The binder covers a stretch of helix and loop on a putative acyl carrier protein from Gammaproteobacteria, a surface where hydrophobic side chains lie among acidic ones. All structures here are models, and every gain or loss in binding comes from prediction, not experiment.

Target sequence: MSDKSQLVELQKQVAEMLNKDAIDADTPLGELGVDSLNVVEVILICEQIYTDVSDPEALIFDEFTTLRDMDAQLLEASDNFA

Starting binder: SPGERARRLRERRRLMRLFRRLLRRLLRIVRFLRRARAAGEPGSEEAEAAQREQREVEAEFAPVFEKLFTGELAGLRQ

Backbone model:
Amino acid sequence: MSDKSQLVELQKQVAEMLNKDAIDADTPLGELGVDSLNVVEVILICEQIYTDVSDPEALIFDEFTTLRDMDAQLLEASDNFA
Amino acid sequence: SPGERARRLRERRRLMRLFRRLLRRLLRIVRFLRRARAAGEPGSEEAEAAQREQREVEAEFAPVFEKLFTGELAGLRQ
């Protein structure tokens, strides 16, 4: 039984970083305003939430990637699925 | 042509390796600066040197990010 999904927490923390009340998991990163100045913080947030992933810098993404896509990549890379 | 696509994909892979190296370096710097701030030493010589290094790495990182994230090589994955 899970009280919270890692995607929900990712949405919350990225919204806080972008100074927004809430963001949709399916909004492209480029539309959310992620750029070279704040992408480092997004990766740090992922590292804090997905603690079983050894190399979150290996994420493959572009301006069309969503937080749902990132969650899927991070879950696939998790040591718990090895 | 298939040959041109293969060359562009190889270039994308090369830039992704550079991106990851620069990103790891930036992450190391940012983690250090967060610890310095939490310890009450945000103006130390080490913290100021780290801030200078951060700006230097960001200058190198931004064009690599642009090419991969929003630019000419981004479309190769579509």
């Amino acid at each position: 039984m899970s009280d919270k999904s890692q995607l929900v927490e990712l949405q919350k923390q990225v919204a806080e970083m972008l100074n927004k009340d809430a963001i949709d998991a399916d909004t492209p990163l480029g539309e959310l305003g992620v750029d070279s100045l704040n992408v480092v913080e997004v990766i740090l947030i992922c590292e804090q939430i997905y603690t079983d992933v050894s190399d979150p810098e290996a994420l493959i993404f572009d301006e069309f990637t969503t937080l749902r896509d990132m969650d899927a990549q991070l879950l696939e890379a998790s040591d718990n699925f090895a | 042509s298939p040959g041109e696509r293969a060359r562009r994909l190889r270039e994308r892979r090369r830039l992704m390796r550079l991106f990851r190296r620069l990103l790891r370096r930036l992450l190391r710097i940012v983690r250090f600066l967060r610890r310095a701030r939490a310890a009450g030493e945000p103006g130390s010589e080490e913290a100021e040197a780290a801030q200078r290094e951060q700006r230097e790495v960001e200058a190198e990182f931004a064009p690599v990010f642009e090419k991969l994230f929003t630019g000419e090589l981004a479309g190769l994955r579509q």

The starting design lays two helices on this surface. From the first, F19, L23, L26, L27 and V30 meet the target's V40, I43, L44, E57 and F61, while R24, R31 and R34 form salt bridges with its D55, E47 and E41. From the second, the binder's own F61 and F65 rest against the target's S36 and V39, and F69 lies along target residues 61 to 63. Each variant is built on, and compared with, the best design so far, called the template. Mutations always refer to the binder.

The variant F65->H, in the second helix, is predicted to bind worse than the starting design. Phenylalanine touches the target's D35, S36 and V39, whereas histidine keeps D35 and S36 but loses V39. The smaller, more polar ring is probably a poorer partner for valine, and the template keeps F65.

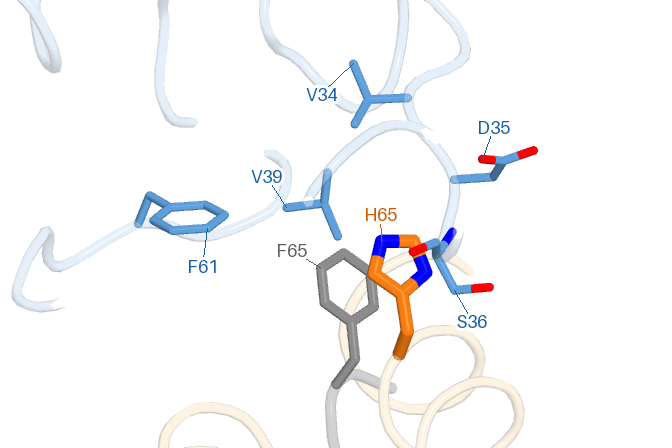
F65->H beside target V34, D35, S36, V39 and F61, with the old side chain in gray, the new one in orange and target residues in blue. Only one of the repeated predictions is pictured each time, with dashes for its possible hydrogen bonds; the text follows the consensus of the predictions, so the two can differ.

R8->L/R20->H/F69->W is expected to be a stronger binder. Position 8, in the first helix, has no steady contact with either side chain. Further along, R20 only grazes the target, while H20 hydrogen-bonds to the backbone of its L59 and lies against I60. In the second helix, W69 keeps the phenylalanine's contacts with target F61, D62 and E63, and its larger ring also reaches L29, G30 and V34.

Elsewhere, the binder's R31 gains a salt bridge to target E57, while R24 and R77 lose theirs to D55 and D62. The wider packing at positions 20 and 69 plausibly explains the gain, although no mutation can be credited alone. All three enter the template.

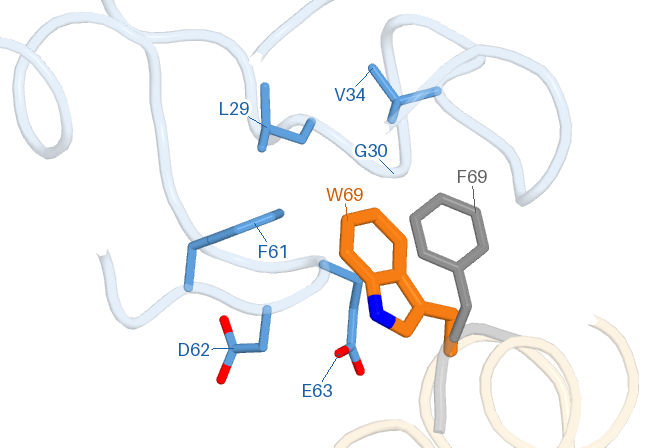
F69->W among target L29, G30, V34, F61, D62 and E63, with the old binder laid onto the new pose.

With H20->F, the binder is predicted to bind better than this template. The hydrogen bond to the target's L59 backbone disappears, but phenylalanine keeps the contact with I60 and adds the target's F61. Covering these nonpolar side chains appears to be worth more than the hydrogen bond, which must compete with water. F20 is carried forward.

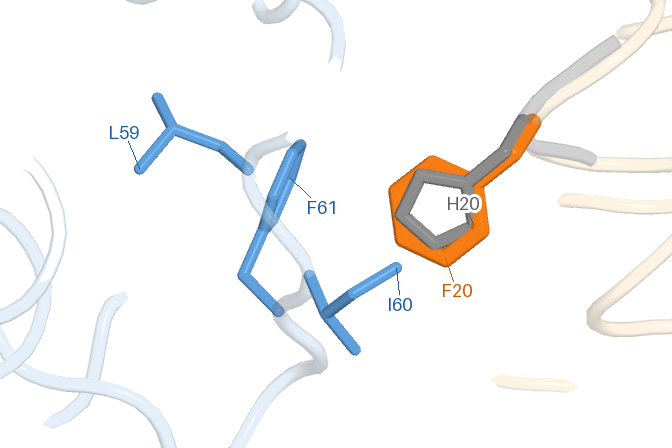
H20->F next to target L59, I60 and F61.

F65->H, now made on the template carrying F20 and W69, is expected to be a much weaker binder. No reliable pose emerges to replace the phenylalanine's packing on target D35, S36 and V39. The direction matches the earlier result, but the contacts do not explain the larger penalty.

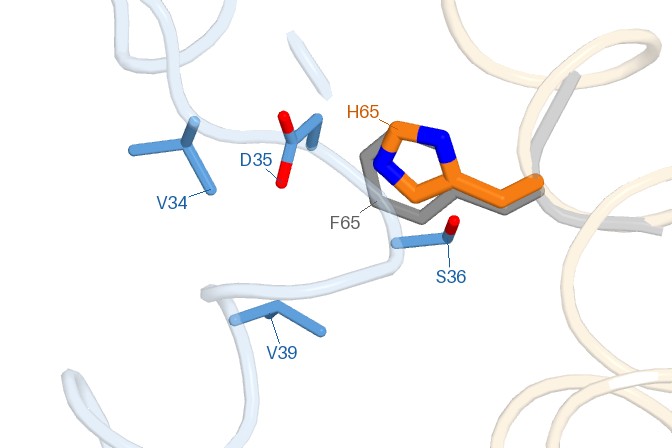
F65->H near target V34, D35, S36 and V39, with the variant laid onto the template's pose.

The first-helix variant R34->T is predicted to bind far worse. Arginine forms a salt bridge with the target's E41, and with threonine the binder cannot be placed with confidence. A short, neutral, beta-branched residue cannot replace that charge pair and also favors helices less, so either effect may contribute. R34 stays.

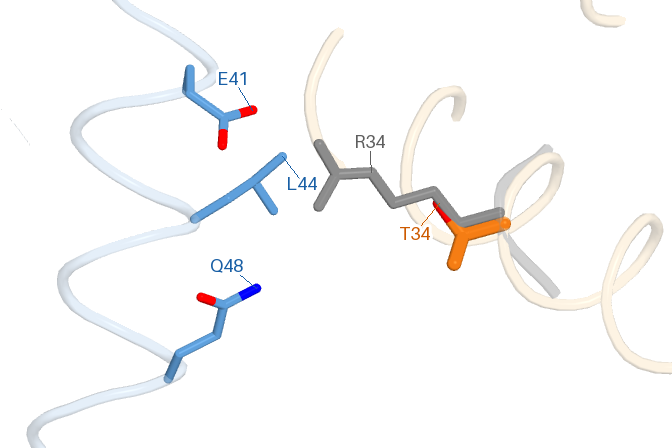
R34->T near target E41, L44 and Q48, with the variant overlaid on the template's pose.

R55->A, in the second helix, is predicted to bind about as well as the template. Neither side chain makes a steady contact with the target, which suggests that an arginine's value depends on having an acidic partner within reach. The mutation is not adopted.

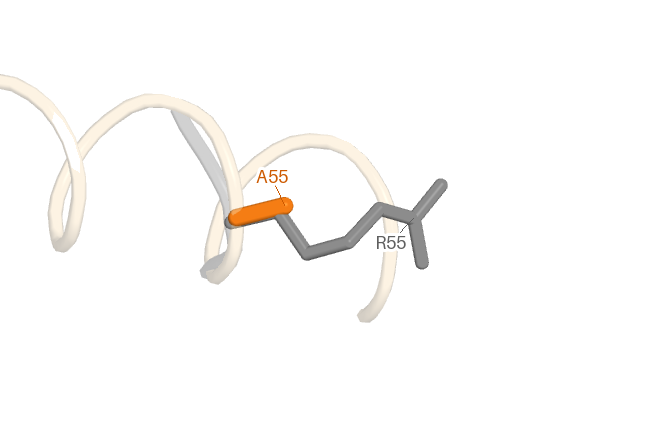
R55->A, with no target residue close enough to be drawn.

F20->H/P63->A/F65->H is expected to be a far weaker binder. It removes the phenylalanines that cover the target's I60 and F61 and its D35, S36 and V39, and yields no dependable complex. Each histidine has already been less favorable than phenylalanine, so the result says little about the binder's P63, a second-helix residue without steady target contact.

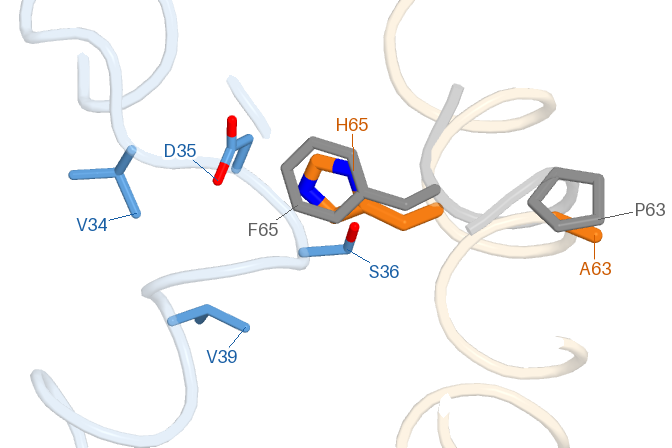
F65->H and P63->A, shown with target V34, D35, S36 and V39.

For L27->F, the prediction is much worse binding. This first-helix leucine sits against the target's I43, L44 and E57, and the variant's position on the target is uncertain. Since phenylalanine is also hydrophobic, the likely difficulty is fitting a broad, rigid ring where leucine sat. The template retains L27.

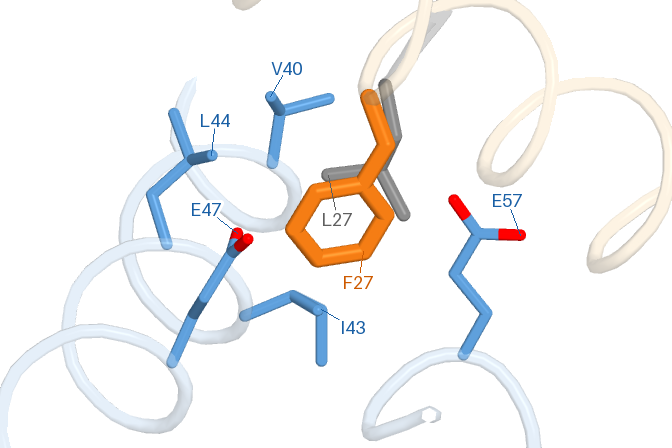
L27->F among target V40, I43, L44, E47 and E57, with the variant placed on the template's pose.

The combination F19->W/L27->N/A62->Y is predicted to bind much worse. It enlarges the first-helix ring that touches the target's F61, puts a polar amide where leucine met I43 and L44, and adds bulk where the second helix brushes S36. Crowding or burial of the amide could be responsible, but without a trustworthy pose the causes cannot be separated.

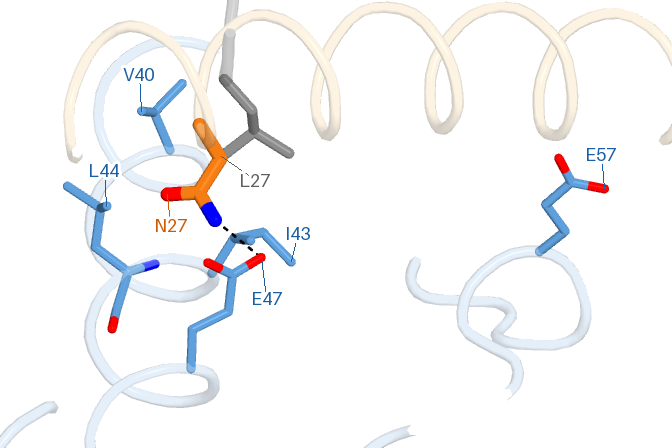
L27->N with target V40, I43, L44, E47 and E57.

F19->Y/F65->V/A74->L is expected to bind far worse than the template, and its pose is unresolved. Tyrosine adds a hydroxyl to the ring facing target F61, valine shortens the side chain over D35, S36 and V39, and leucine enlarges a loop residue that skims E63. Given the histidine results, position 65 is a reasonable suspect, though it is not isolated here.

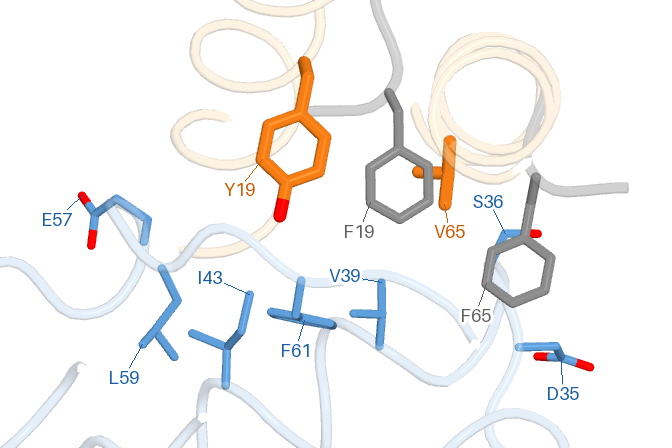
F65->V and F19->Y with target D35, S36, V39, I43, E57, L59 and F61.

F65->I on its own is predicted to be a much weaker binder. The binder adopts a different pose, in which isoleucine touches the target's S36 and V40 but no longer D35 or V39. Hydrophobicity alone therefore seems insufficient here, and the flat shape of phenylalanine probably matters too.

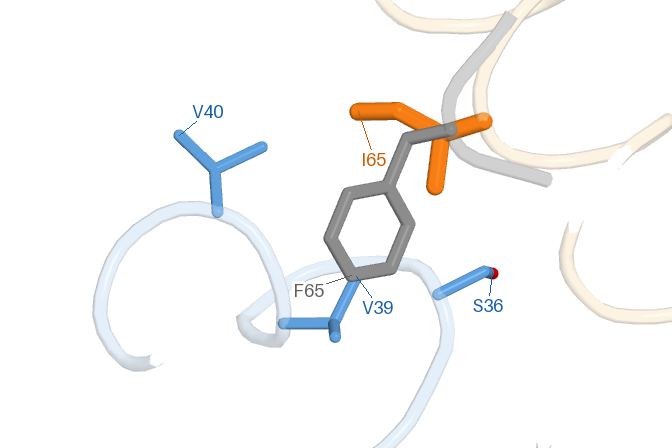
F65->I near target S36, V39 and V40, with the old binder laid onto the new pose.

With L26->Y/A62->L/W69->H, binding is expected to be far worse. Larger side chains replace the first-helix leucine on target V40 and the alanine near S36, while a small, polar ring replaces the tryptophan that reaches L29, G30 and V34. No convincing complex is modelled, and both crowding and lost coverage are possible reasons.

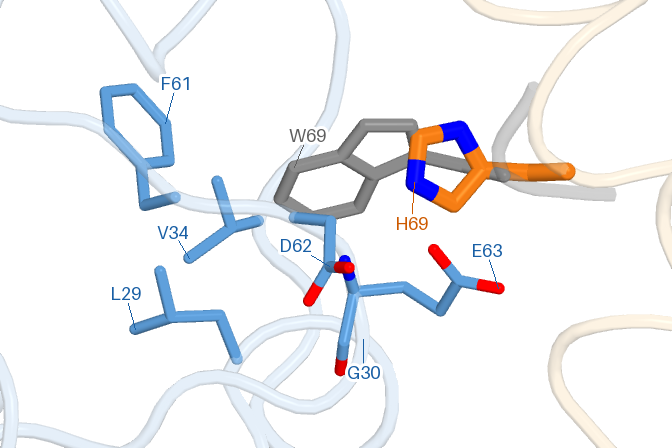
W69->H among target L29, G30, V34, F61, D62 and E63, with the variant overlaid on the template's pose.

L23->R/F61->T/W69->H is also predicted to bind much worse, with no settled pose. In the template, L23 lies against the target's V40 and F61, and the binder's F61 covers S36 and V39. Placing a charge at the former and shrinking the latter, along with W69, presumably strips nonpolar packing from both helices, although the share of each mutation is unknown.

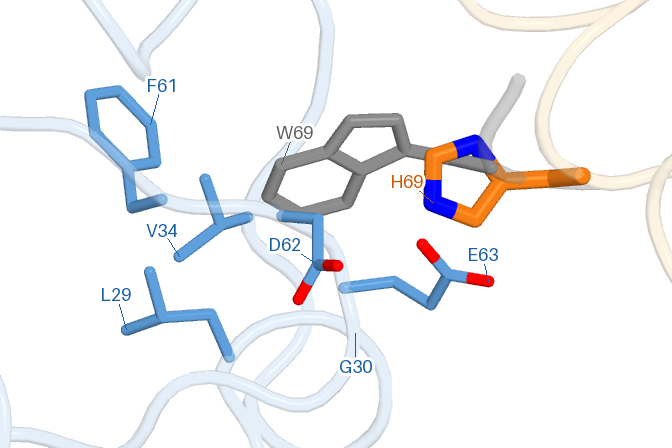
W69->H beside target L29, G30, V34, F61, D62 and E63, with the variant laid onto the template's pose.

G75->V, in the binder's C-terminal loop, is expected to be a weaker binder. Glycine makes a backbone hydrogen bond to the target's E63, whereas valine has no steady contact, and a contact gained between binder V30 and target L44 evidently does not compensate. Glycine may permit a backbone conformation that valine resists, and it remains in the template.

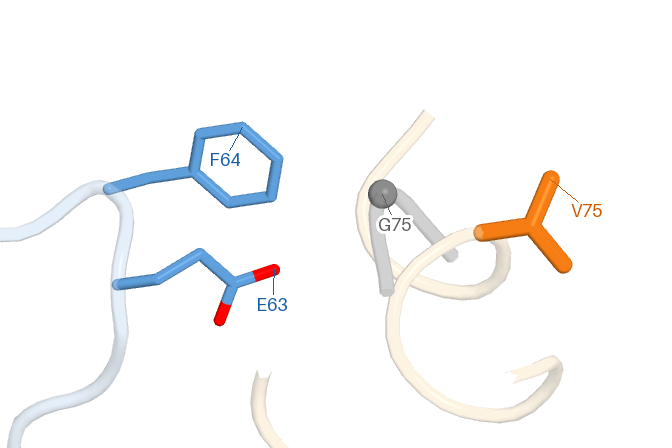
G75->V next to target E63 and F64.

The variant F20->L/A62->L/G75->Q is predicted to bind far worse. It removes the aromatic ring from target I60 and F61, adds bulk near S36 and replaces the glycine bonded to E63. The modelled complex is too uncertain to show new contacts, so any of these could contribute.

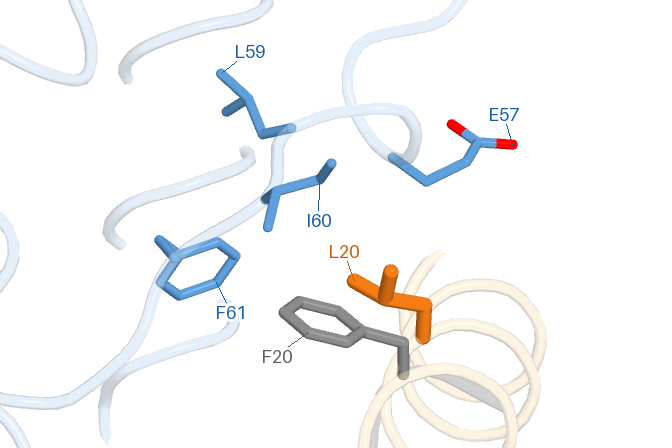
F20->L near target E57, L59, I60 and F61.

A much weaker binder is expected from F65->N/G75->H/R77->V, which cannot be reliably positioned. Asparagine puts a small polar group where phenylalanine covered target V39, and the loop loses both the glycine at E63 and the arginine lying against F64. Positions 65 and 75 have already been sensitive alone, leaving the role of R77 open.

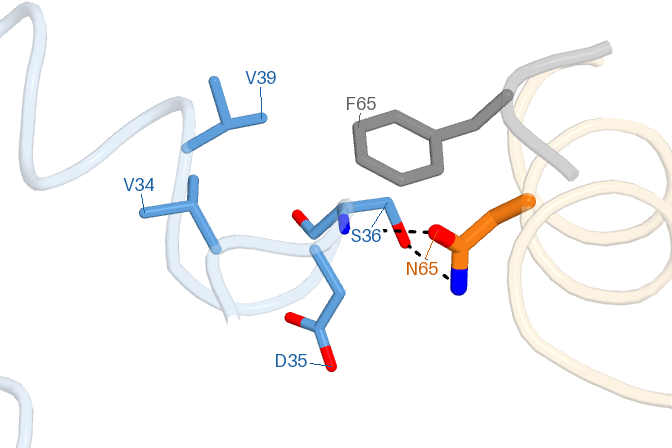
F65->N with target V34, D35, S36 and V39.

W69->K is predicted to bind much worse. Tryptophan spans the target's L29, G30, V34, F61, D62 and E63, and the lysine variant has no well-defined pose. Although lysine might seem suited to the acidic D62 and E63, this site appears to need a broad ring over its nonpolar residues more than a complementary charge.

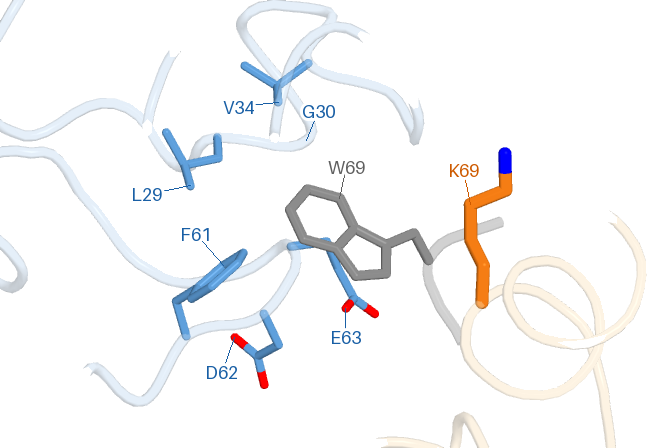
W69->K among target L29, G30, V34, F61, D62 and E63.

F65->Y is expected to be a far weaker binder. It adds only a hydroxyl to the ring on target D35, S36 and V39, yet no credible pose remains. There may be no room for that group, or no partner for it once buried. As with the other replacements here, the template keeps phenylalanine.

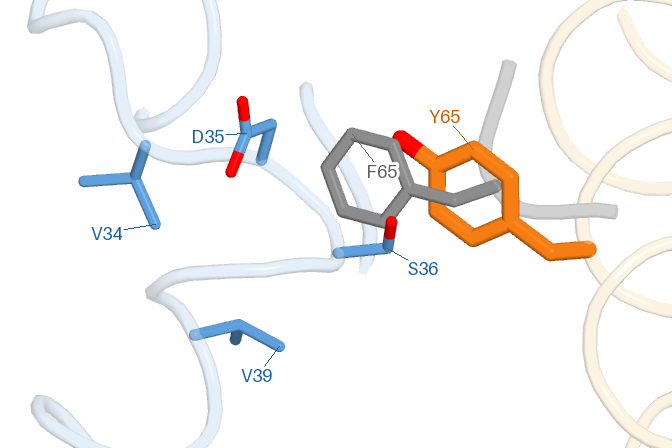
F65->Y beside target V34, D35, S36 and V39.

The best design overall carries R8->L/R20->F/F69->W. It is predicted to bind far better than the starting design, and its interface is modelled with confidence.

Final binder: SPGERARLLRERRRLMRLFFRLLRRLLRIVRFLRRARAAGEPGSEEAEAAQREQREVEAEFAPVFEKLWTGELAGLRQ

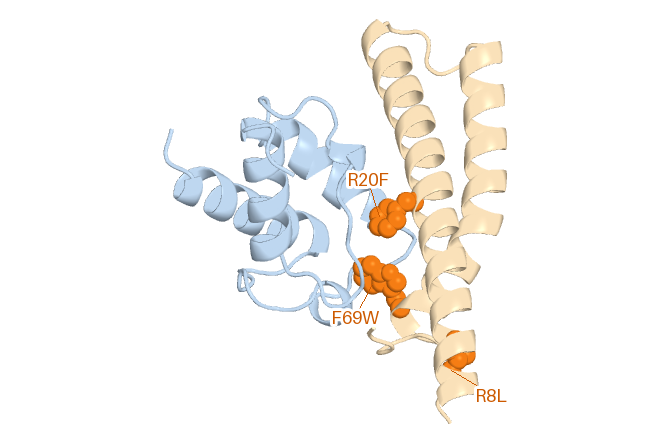
The final complex, with the target in pale blue, the binder in pale orange and the side chains that differ from the start as orange spheres.

Against this target, the predictions favor a hydrophobic face built from both binder helices, with aromatic rings in specific places. Position 20 does best with phenylalanine over the target's I60 and F61, and position 69 with tryptophan reaching L29, G30 and V34. Position 65 needs phenylalanine against D35, S36 and V39, where histidine, isoleucine and even tyrosine are disfavored. Position 27 prefers leucine to phenylalanine against I43 and L44. The binder's F19, L23, L26, V30 and F61 complete this face, although none was varied alone.

Around that core, the predictions favor arginine at position 34, paired with the target's E41, and glycine at position 75, whose backbone bonds to E63. Binder R12 and R31 add modelled salt bridges, to target D62 and to E47 and E57 respectively, but were not tested. The changes to avoid are polar or charged groups in the hydrophobic face, nonpolar replacements of a different shape at positions 27 and 65, and loss of the arginine at 34 or the glycine at 75.